# Fitting a minibinder to a ferritin-like diiron protein

A phenylalanine on a helix lined with glutamates was the most distinctive residue of this site, offering an aromatic ring amid negative charge. It belonged to the target, a ferritin-like diiron domain-containing protein from a Planctomycetota bacterium.

Target sequence: MDKVIELLNKALSIEYSAVIQYCQHSALVQGTDRAVYEEFFNESSEEARGHAKLVSDWIVSLGGVPTIEAANIKQATSVVDMLKQDLETEQEALATYRSAHAAIEGDEPIKFMLEEQIVQEQKDVWEIEKFLEMRQIEVKTKNINLAAND

Starting minibinder, 94 residues: SLERRIEKVEDAEVRVERARRFLDKFADSLSEEDLEELLAIFEEIQDALDELKEIVEDLADDPESVKEFKATMRALKAKINEMGMLIHLIRKRQ

A model of the two together, with the target as the first chain:
């Protein structure tokens, strides 16, 4: 049980960092990128806040105290770097929830709720990976055009 | 987009069905009072899902309809968690 609470507090700290990180990314994105990404970043910040509340309630129900510490908050000004930072954060959250699921024994309701969270985190990872693939294609096309003009 | 919201409703349907199966797993071991309380929570979950379906069926794409869809989806997810938490707490009490 103590190991489960420790892992849930790690996940909570990552969710707190995501709230701030995505909020900053939504505010900083500019130009044509803003039309595409601002809402995604803003919604991702709101989603992370919801996840933080959920995990905090789980920790309390298990007899623990939810952390007030946030994990490392990353900063970037380009959309590609923002997406890379956000992918790393989502991957860390996913791994942490999977570890908590593996550590829990005999509490079927907590396992049920963790499985719901793991599916959500996996979908979040895939979505950012898709955005990064689209940006990689755009960057490659731009570099070819610049070379042709030179 | 409407296609993305349809996909989210389909995901919500699966999630609600999974939540019902989980509740049913414990139904025989619950007091009548506890089961009534859990079924009341599940009715709210079903009502939220029905509301999501209505919004999508109306093909509403205006900003207010999008806000309502997002708020209802959040409420649905929060209620599923509330059901799981109540089952957890009931089992700890025993």
């Amino acid at each position: 049980m103590d190991k489960v609470i420790e892992l849930l507090n790690k996940a909570l700290s990552i969710e707190y960092s995501a709230v701030i990180q995505y909020c900053q990314h939504s505010a900083l994105v500019q130009g044509t990128d803003r039309a595409v990404y601002e809402e995604f970043f803003n919604e991702s910040s709101e989603e992370a806040r919801g996840h933080a509340k959920l995990v905090s309630d789980w920790i309390v129900s298990l007899g623990g105290v939810p952390t007030i510490e946030a994990a490392n908050i990353k900063q970037a000004t380009s959309v590609v770097d923002m997406l890379k930072q956000d992918l790393e954060t989502e991957q860390e959250a996913l791994a942490t929830y999977r570890s908590a699921h593996a550590a829990i024994e005999g509490d079927e309701p907590i396992k049920f709720m963790l499985e719901e969270q793991i599916v959500q985190e996996q979908k979040d990872v895939w979505e950012i990976e898709k955005f990064l693939e689209m940006r990689q294609i755009e960057v490659k096309t731009k570099n070819i055009n610049l070379a042709a003009n030179d | 987009s409407l296609e993305r919201r349809i996909e989210k409703v389909e995901d919500a349907e699966v999630r609600v069905e999974r939540a019902r199966r989980f509740l049913d797993k414990f139904a025989d071991s619950l007091s009548e009072e506890d089961l009534e309380e859990l079924l009341a929570i599940f009715e709210e979950i079903q009502d939220a899902l029905d509301e999501l379906k209505e919004i999508v069926e109306d093909l509403a794409d205006d900003p207010e309809s999008v806000k309502e869809f997002k708020a209802t989806m959040r409420a649905l997810k929060a209620k599923i968690n509330e059901m799981g938490m109540l089952i957890h707490l009931i089992r700890k009490r025993q």

All structures and effects on binding described here were computed by structure prediction, and none was measured in a laboratory.

Initially, the binder's first helix lay against target Glu108, Pro109 and Phe112 and paired with charged residues from Glu108 to Glu127. Its third helix reached target Glu39, Glu43 and Glu46, the stretch from Leu54 to Ser61, and the surface around Pro109. Each trial was made from the best design so far, called the baseline.

## Trial 1: I87F

With I87F in helix 3, the design ranked about the same, and the baseline stayed. Phenylalanine rested against target Pro109 just as isoleucine had, so the larger side chain found no new partner.

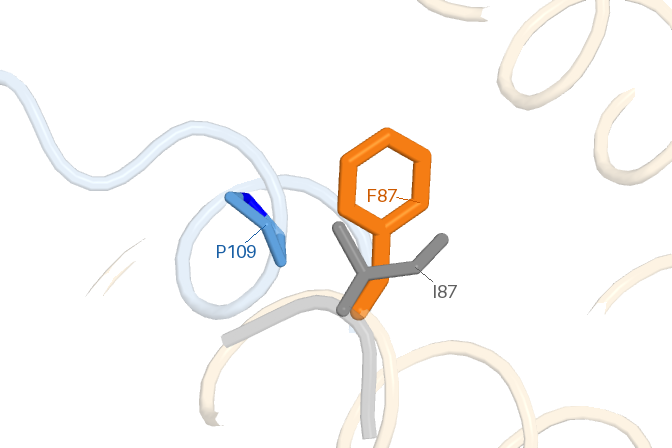
I87F beside target Pro109, with the old side chain in gray, the new one in orange and the target in blue. Dashes in these pictures mark polar contacts in a single prediction; some don't hold up in repeat predictions, and the text doesn't count them.

## Trial 2: R15K

R15K in helix 1 left predicted binding essentially unchanged and was not kept. Lysine preserved the salt bridge to target Glu116, which suggests that either positive side chain could serve here.

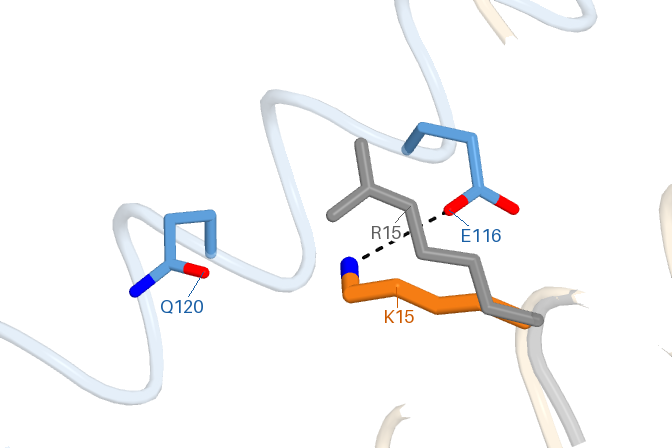
R15K with target Glu116 and Gln120.

## Trial 3: K70Q and H88L

The helix 3 pair K70Q and H88L ranked worse and was dropped. Binder Lys70 had formed salt bridges with target Glu39 and Glu43, whereas neutral glutamine only grazed Glu43. Leucine at 88 still met target Pro109 but lacked histidine's hydrogen bond to Asp107 and its contact with Ile110. Either mutation could have caused the decline.

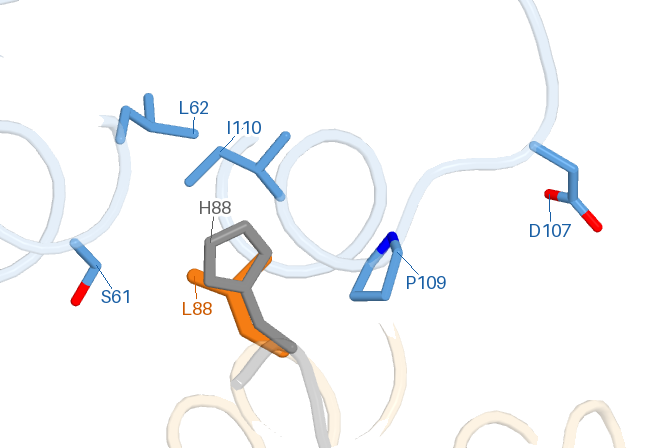
H88L among target Ser61, Leu62, Asp107, Pro109 and Ile110.

## Trial 4: F26L and K70R

Combining F26L in helix 1 with K70R in helix 3 weakened the modelled interaction, so neither was kept. Binder Phe26 had leaned on target Glu108, while leucine found no lasting contact. Arginine at 70 paired with target Glu43 but no longer with Glu39, which binder Arg5 picked up. The hydrogen bond from binder His88 to target Asp107 also disappeared, leaving several possible causes.

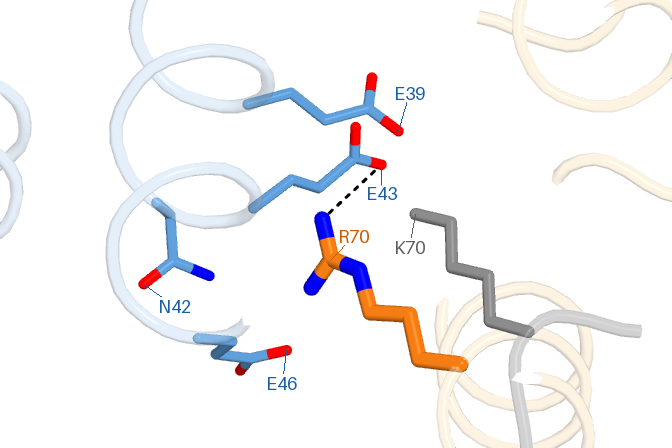
K70R with target Glu39, Asn42, Glu43 and Glu46.

## Trial 5: R18N and F26L

With R18N and F26L, both in helix 1, the design was predicted to bind far worse and was discarded. Binder Arg18 had lain against target Phe112 while forming salt bridges with Glu115 and Glu116. The mutant could not be placed reliably on the target, so its contacts were unknown. Short, neutral asparagine would plausibly fail at both of arginine's jobs, but R18N was never tested alone.

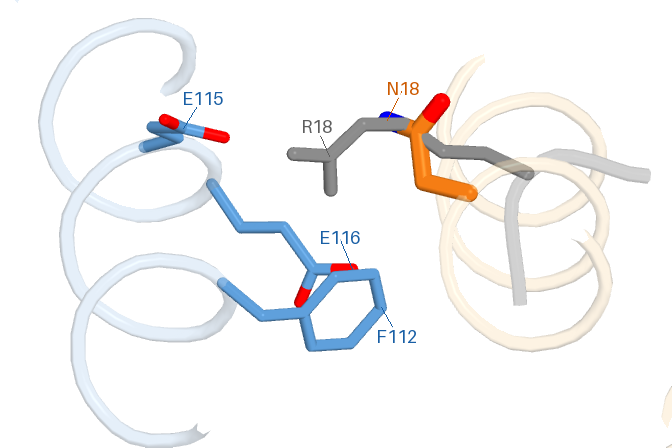
R18N with target Phe112, Glu115 and Glu116.

## Trial 6: A19I

A19I in helix 1 ranked far worse, and the baseline held. Alanine had only brushed target Phe112, and with isoleucine no dependable arrangement of the complex emerged. A bulky, branched side chain may have crowded that ring or disturbed the binder's own helices. A light contact does not always mean there is room to grow.

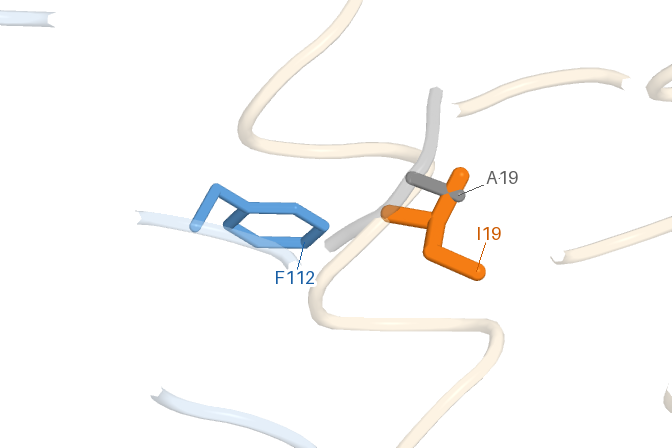
A19I beside target Phe112.

## Trial 7: R4E and A19S

R4E and A19S in helix 1 made little difference to predicted binding and were not carried forward. Reversing the charge at binder position 4 removed a salt bridge to target Glu127, which was apparently dispensable. Serine at 19 skimmed target Phe112 as alanine had, consistent with that position accepting small side chains.

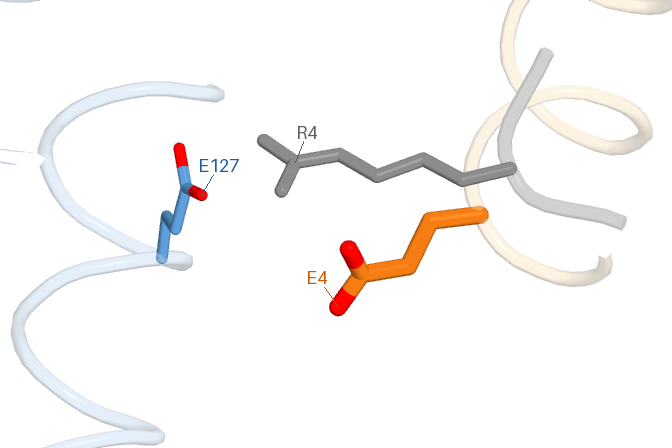
R4E beside target Glu127.

## Trial 8: R15K and H88N

Together, R15K and H88N gave weaker predicted binding and were set aside. Binder Lys15 retained the salt bridge to target Glu116. Asparagine at 88 touched target Trp58 and Pro109 but gave up the Asp107 hydrogen bond and the Ile110 contact, and helix 1 lost its hold on target Glu108. Since R15K alone had been neutral, H88N was the likelier cause.

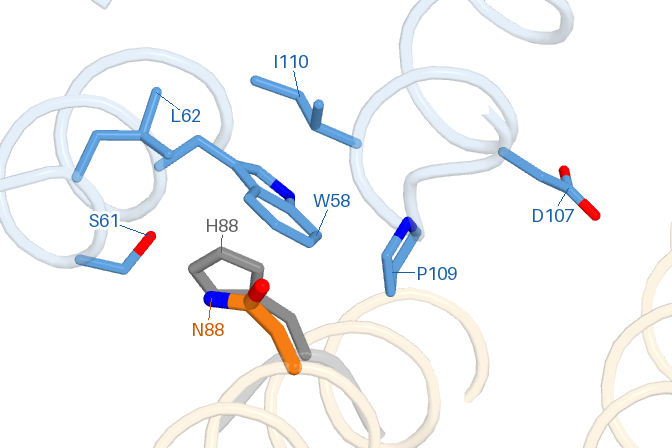
H88N with nearby target residues, including Trp58, Asp107, Pro109 and Ile110.

## Trial 9: K25E and H88L

The design carrying K25E and H88L ranked worse, leaving the baseline in place. In helix 1, Lys25 had paired with target Glu108, whereas glutamate sat near the like charge of target Asp107. Binder Leu88 again kept only the contact with target Pro109. Repulsion and the missing histidine hydrogen bond may both have contributed.

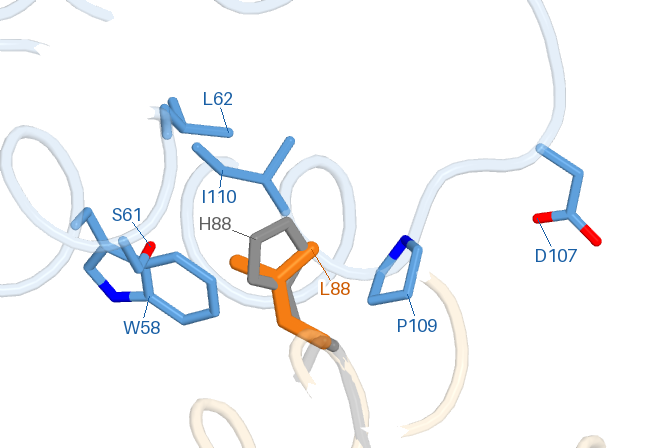
H88L with target Trp58, Ser61, Leu62, Asp107, Pro109 and Ile110.

## Trial 10: I80M

After I80M in helix 3, the modelled interaction got weaker, so isoleucine stayed. It had nestled against target Phe112, while methionine made no consistent contact with the target. The stiffer, branched side chain probably presented a better-shaped surface to the ring.

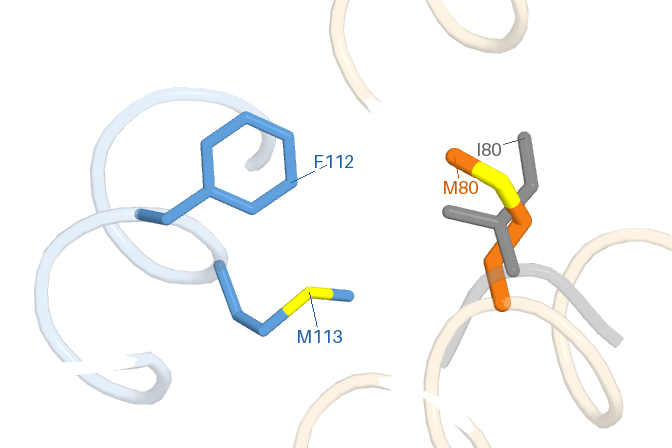
I80M with target Phe112 and Met113.

## Trial 11: D11K

The D11K variant, altered in helix 1, was predicted to bind worse and was rejected. Aspartate had formed a salt bridge with target Lys123. Lysine still touched that residue but replaced an attraction with like charges, the likely reason for the loss. Even on a largely acidic site, the local partner matters when choosing a charge.

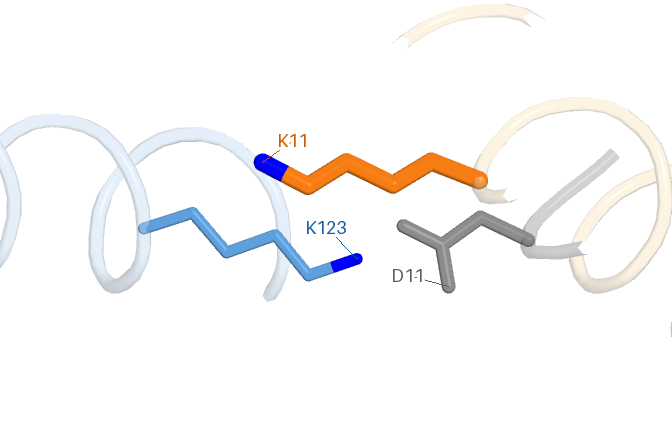
D11K beside target Lys123.

## Trial 12: I87V

I87V ranked level with the baseline and was not adopted. Valine still reached target Pro109, although binder Arg18 slipped off target Phe112 and binder Phe22 off target Glu108. Taken with trial 1, this suggested that position 87 tolerated hydrophobic side chains of quite different sizes.

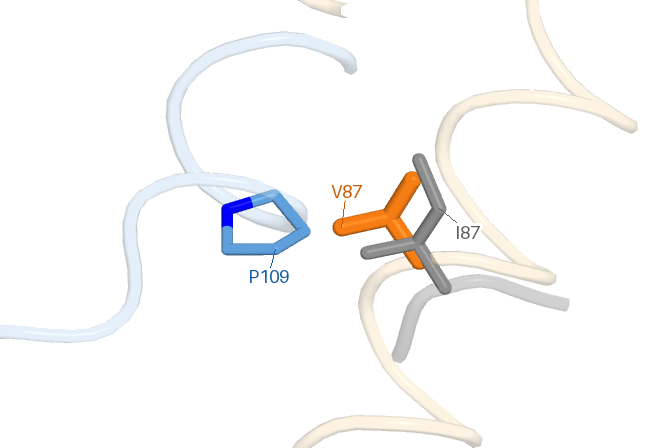
I87V beside target Pro109.

## Trial 13: R91Q

R91Q in helix 3 ranked better and became the new baseline. Both arginine and glutamine made only glancing contact with target Pro109. Elsewhere, binder His88 gained a hydrogen bond to target Ser61, and binder Phe26 parted from target Glu108. The benefit may have been indirect, since the contacts at position 91 did not explain it.

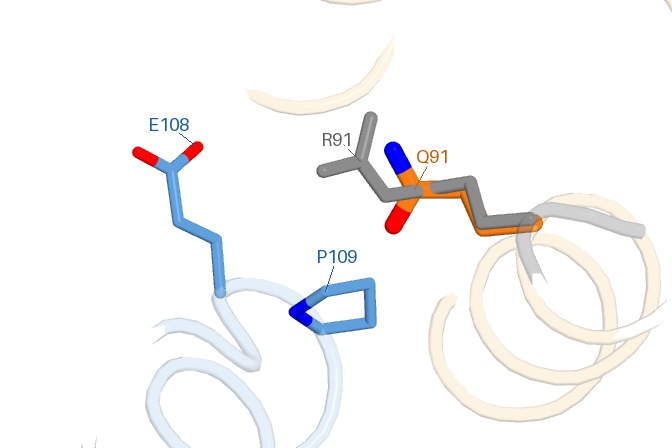
R91Q with target Glu108 and Pro109.

## Trial 14: M73K and N81D

Adding M73K and N81D in helix 3 strengthened predicted binding, and both joined R91Q in the baseline. Position 73 had no stable target contact before or after, and aspartate at 81 lay against target Leu54 as asparagine had. Nearby, binder Lys77 moved its hydrogen bond from target Gln120 to Gln117, while binder Lys70 lost its salt bridge to target Glu39. These shifts offered no clear explanation, and neither mutation could be credited alone.

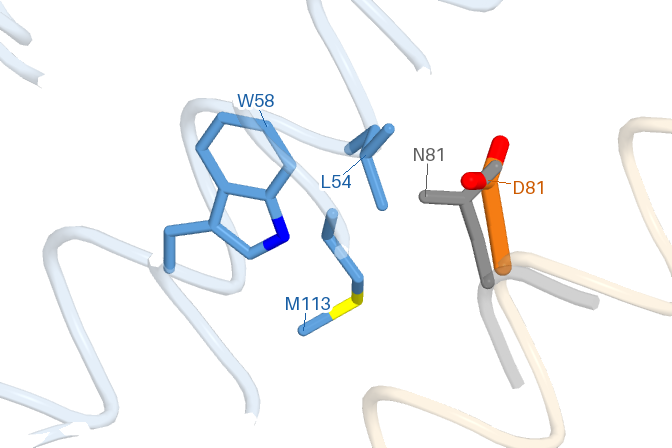
N81D with target Leu54, Trp58 and Met113.

## Trial 15: G84L

With G84L in helix 3, the modelled interaction got stronger, and the mutation was added to the baseline. Glycine had scarcely reached target Pro109 and Met113, whereas leucine settled against Trp58, Phe112 and Met113. It probably filled a hydrophobic gap between them, and leucine also favors a helix more than glycine does. Binder Lys70 regained its salt bridge to target Glu39, though binder Lys77 let go of target Gln117 and Gln120.

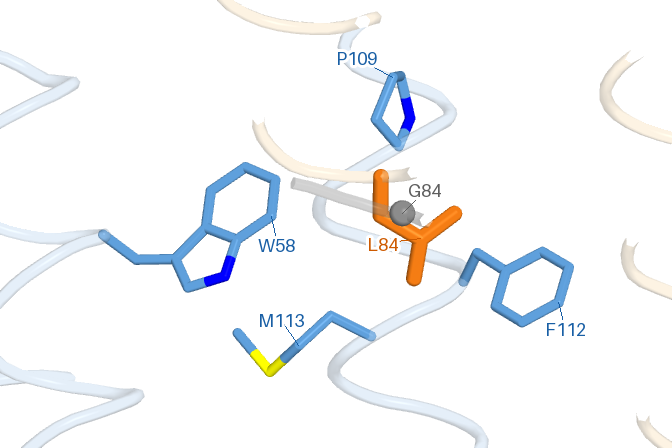
G84L among target Trp58, Pro109, Phe112 and Met113.

## Trial 16: F22L and M85F

F22L in helix 1 and M85F in helix 3 together ranked worse and were not kept. Leucine at 22 still touched target Glu108 and Pro109 but lost phenylalanine's contact with Phe112. Phenylalanine at 85 met target Asp57, Trp58 and Ser61 as methionine had, while neighboring binder Leu84 came away from Trp58. The lost aromatic contact, crowding by the new ring, or both could have been responsible.

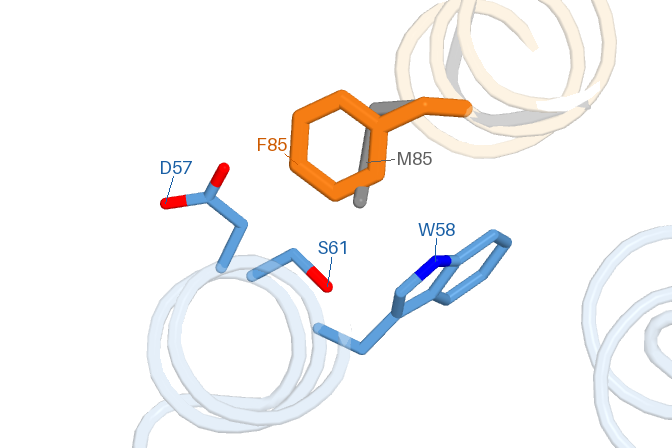
M85F with target Asp57, Trp58 and Ser61.

## Trial 17: D81N and M85I

With D81N and M85I, the design was predicted to bind about as well as the baseline, which stayed. The restored binder Asn81 hydrogen-bonded to target Trp58 and the backbone of Leu54. Isoleucine at 85 kept target Asp57 and Trp58 but not Ser61, which also lost its hydrogen bond with binder His88. Gains and losses may have cancelled, or both mutations may have mattered little.

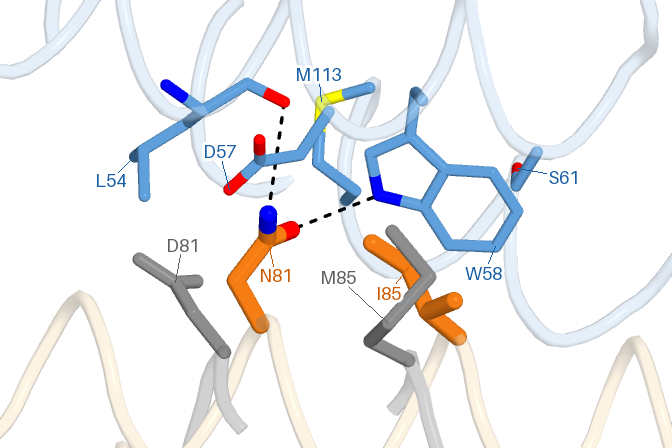
M85I and D81N with target Leu54, Asp57, Trp58, Ser61 and Met113.

## The resulting design

The best design overall came from trial 15 and carried M73K, N81D, G84L and R91Q. It ranked far better than the start, and its interface was predicted with confidence.

Final sequence: SLERRIEKVEDAEVRVERARRFLDKFADSLSEEDLEELLAIFEEIQDALDELKEIVEDLADDPESVKEFKATKRALKAKIDEMLMLIHLIQKRQ

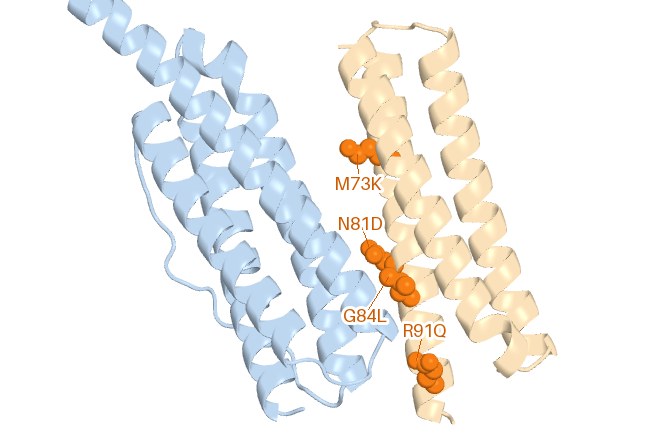
The whole final complex, with the target in pale blue, the binder in pale orange and the side chains that differ from the start as orange spheres.

## What this target wants from a binder

The predictions favored close hydrophobic cover of target Phe112 and its neighbors Trp58, Pro109 and Met113. Single mutations supported leucine over glycine at binder position 84 and isoleucine over methionine at 80. Position 19 appeared to need a small side chain, while 87 accepted valine, isoleucine or phenylalanine. Paired mutations suggested, less firmly, keeping an aromatic ring at 22 and methionine or isoleucine at 85.

Around that patch, the favored design matched polar partners locally. Binder Asp11 paired with target Lys123, binder Arg18 with Glu115 and Glu116, binder Lys25 with Glu108, and binder Lys70 with Glu39 and Glu43. Binder His88 hydrogen-bonded to target Ser61 and Asp107, and every design that replaced it ranked worse. Of these positions, only 11 was tested alone. Glutamine at 91 and the Lys73 and Asp81 pair were also favored, for unclear reasons.

The predictions argued against bulk at binder position 19, like charges facing target Lys123 or Asp107, and substitutions at 18, 22 or 80 that give up contact with target Phe112.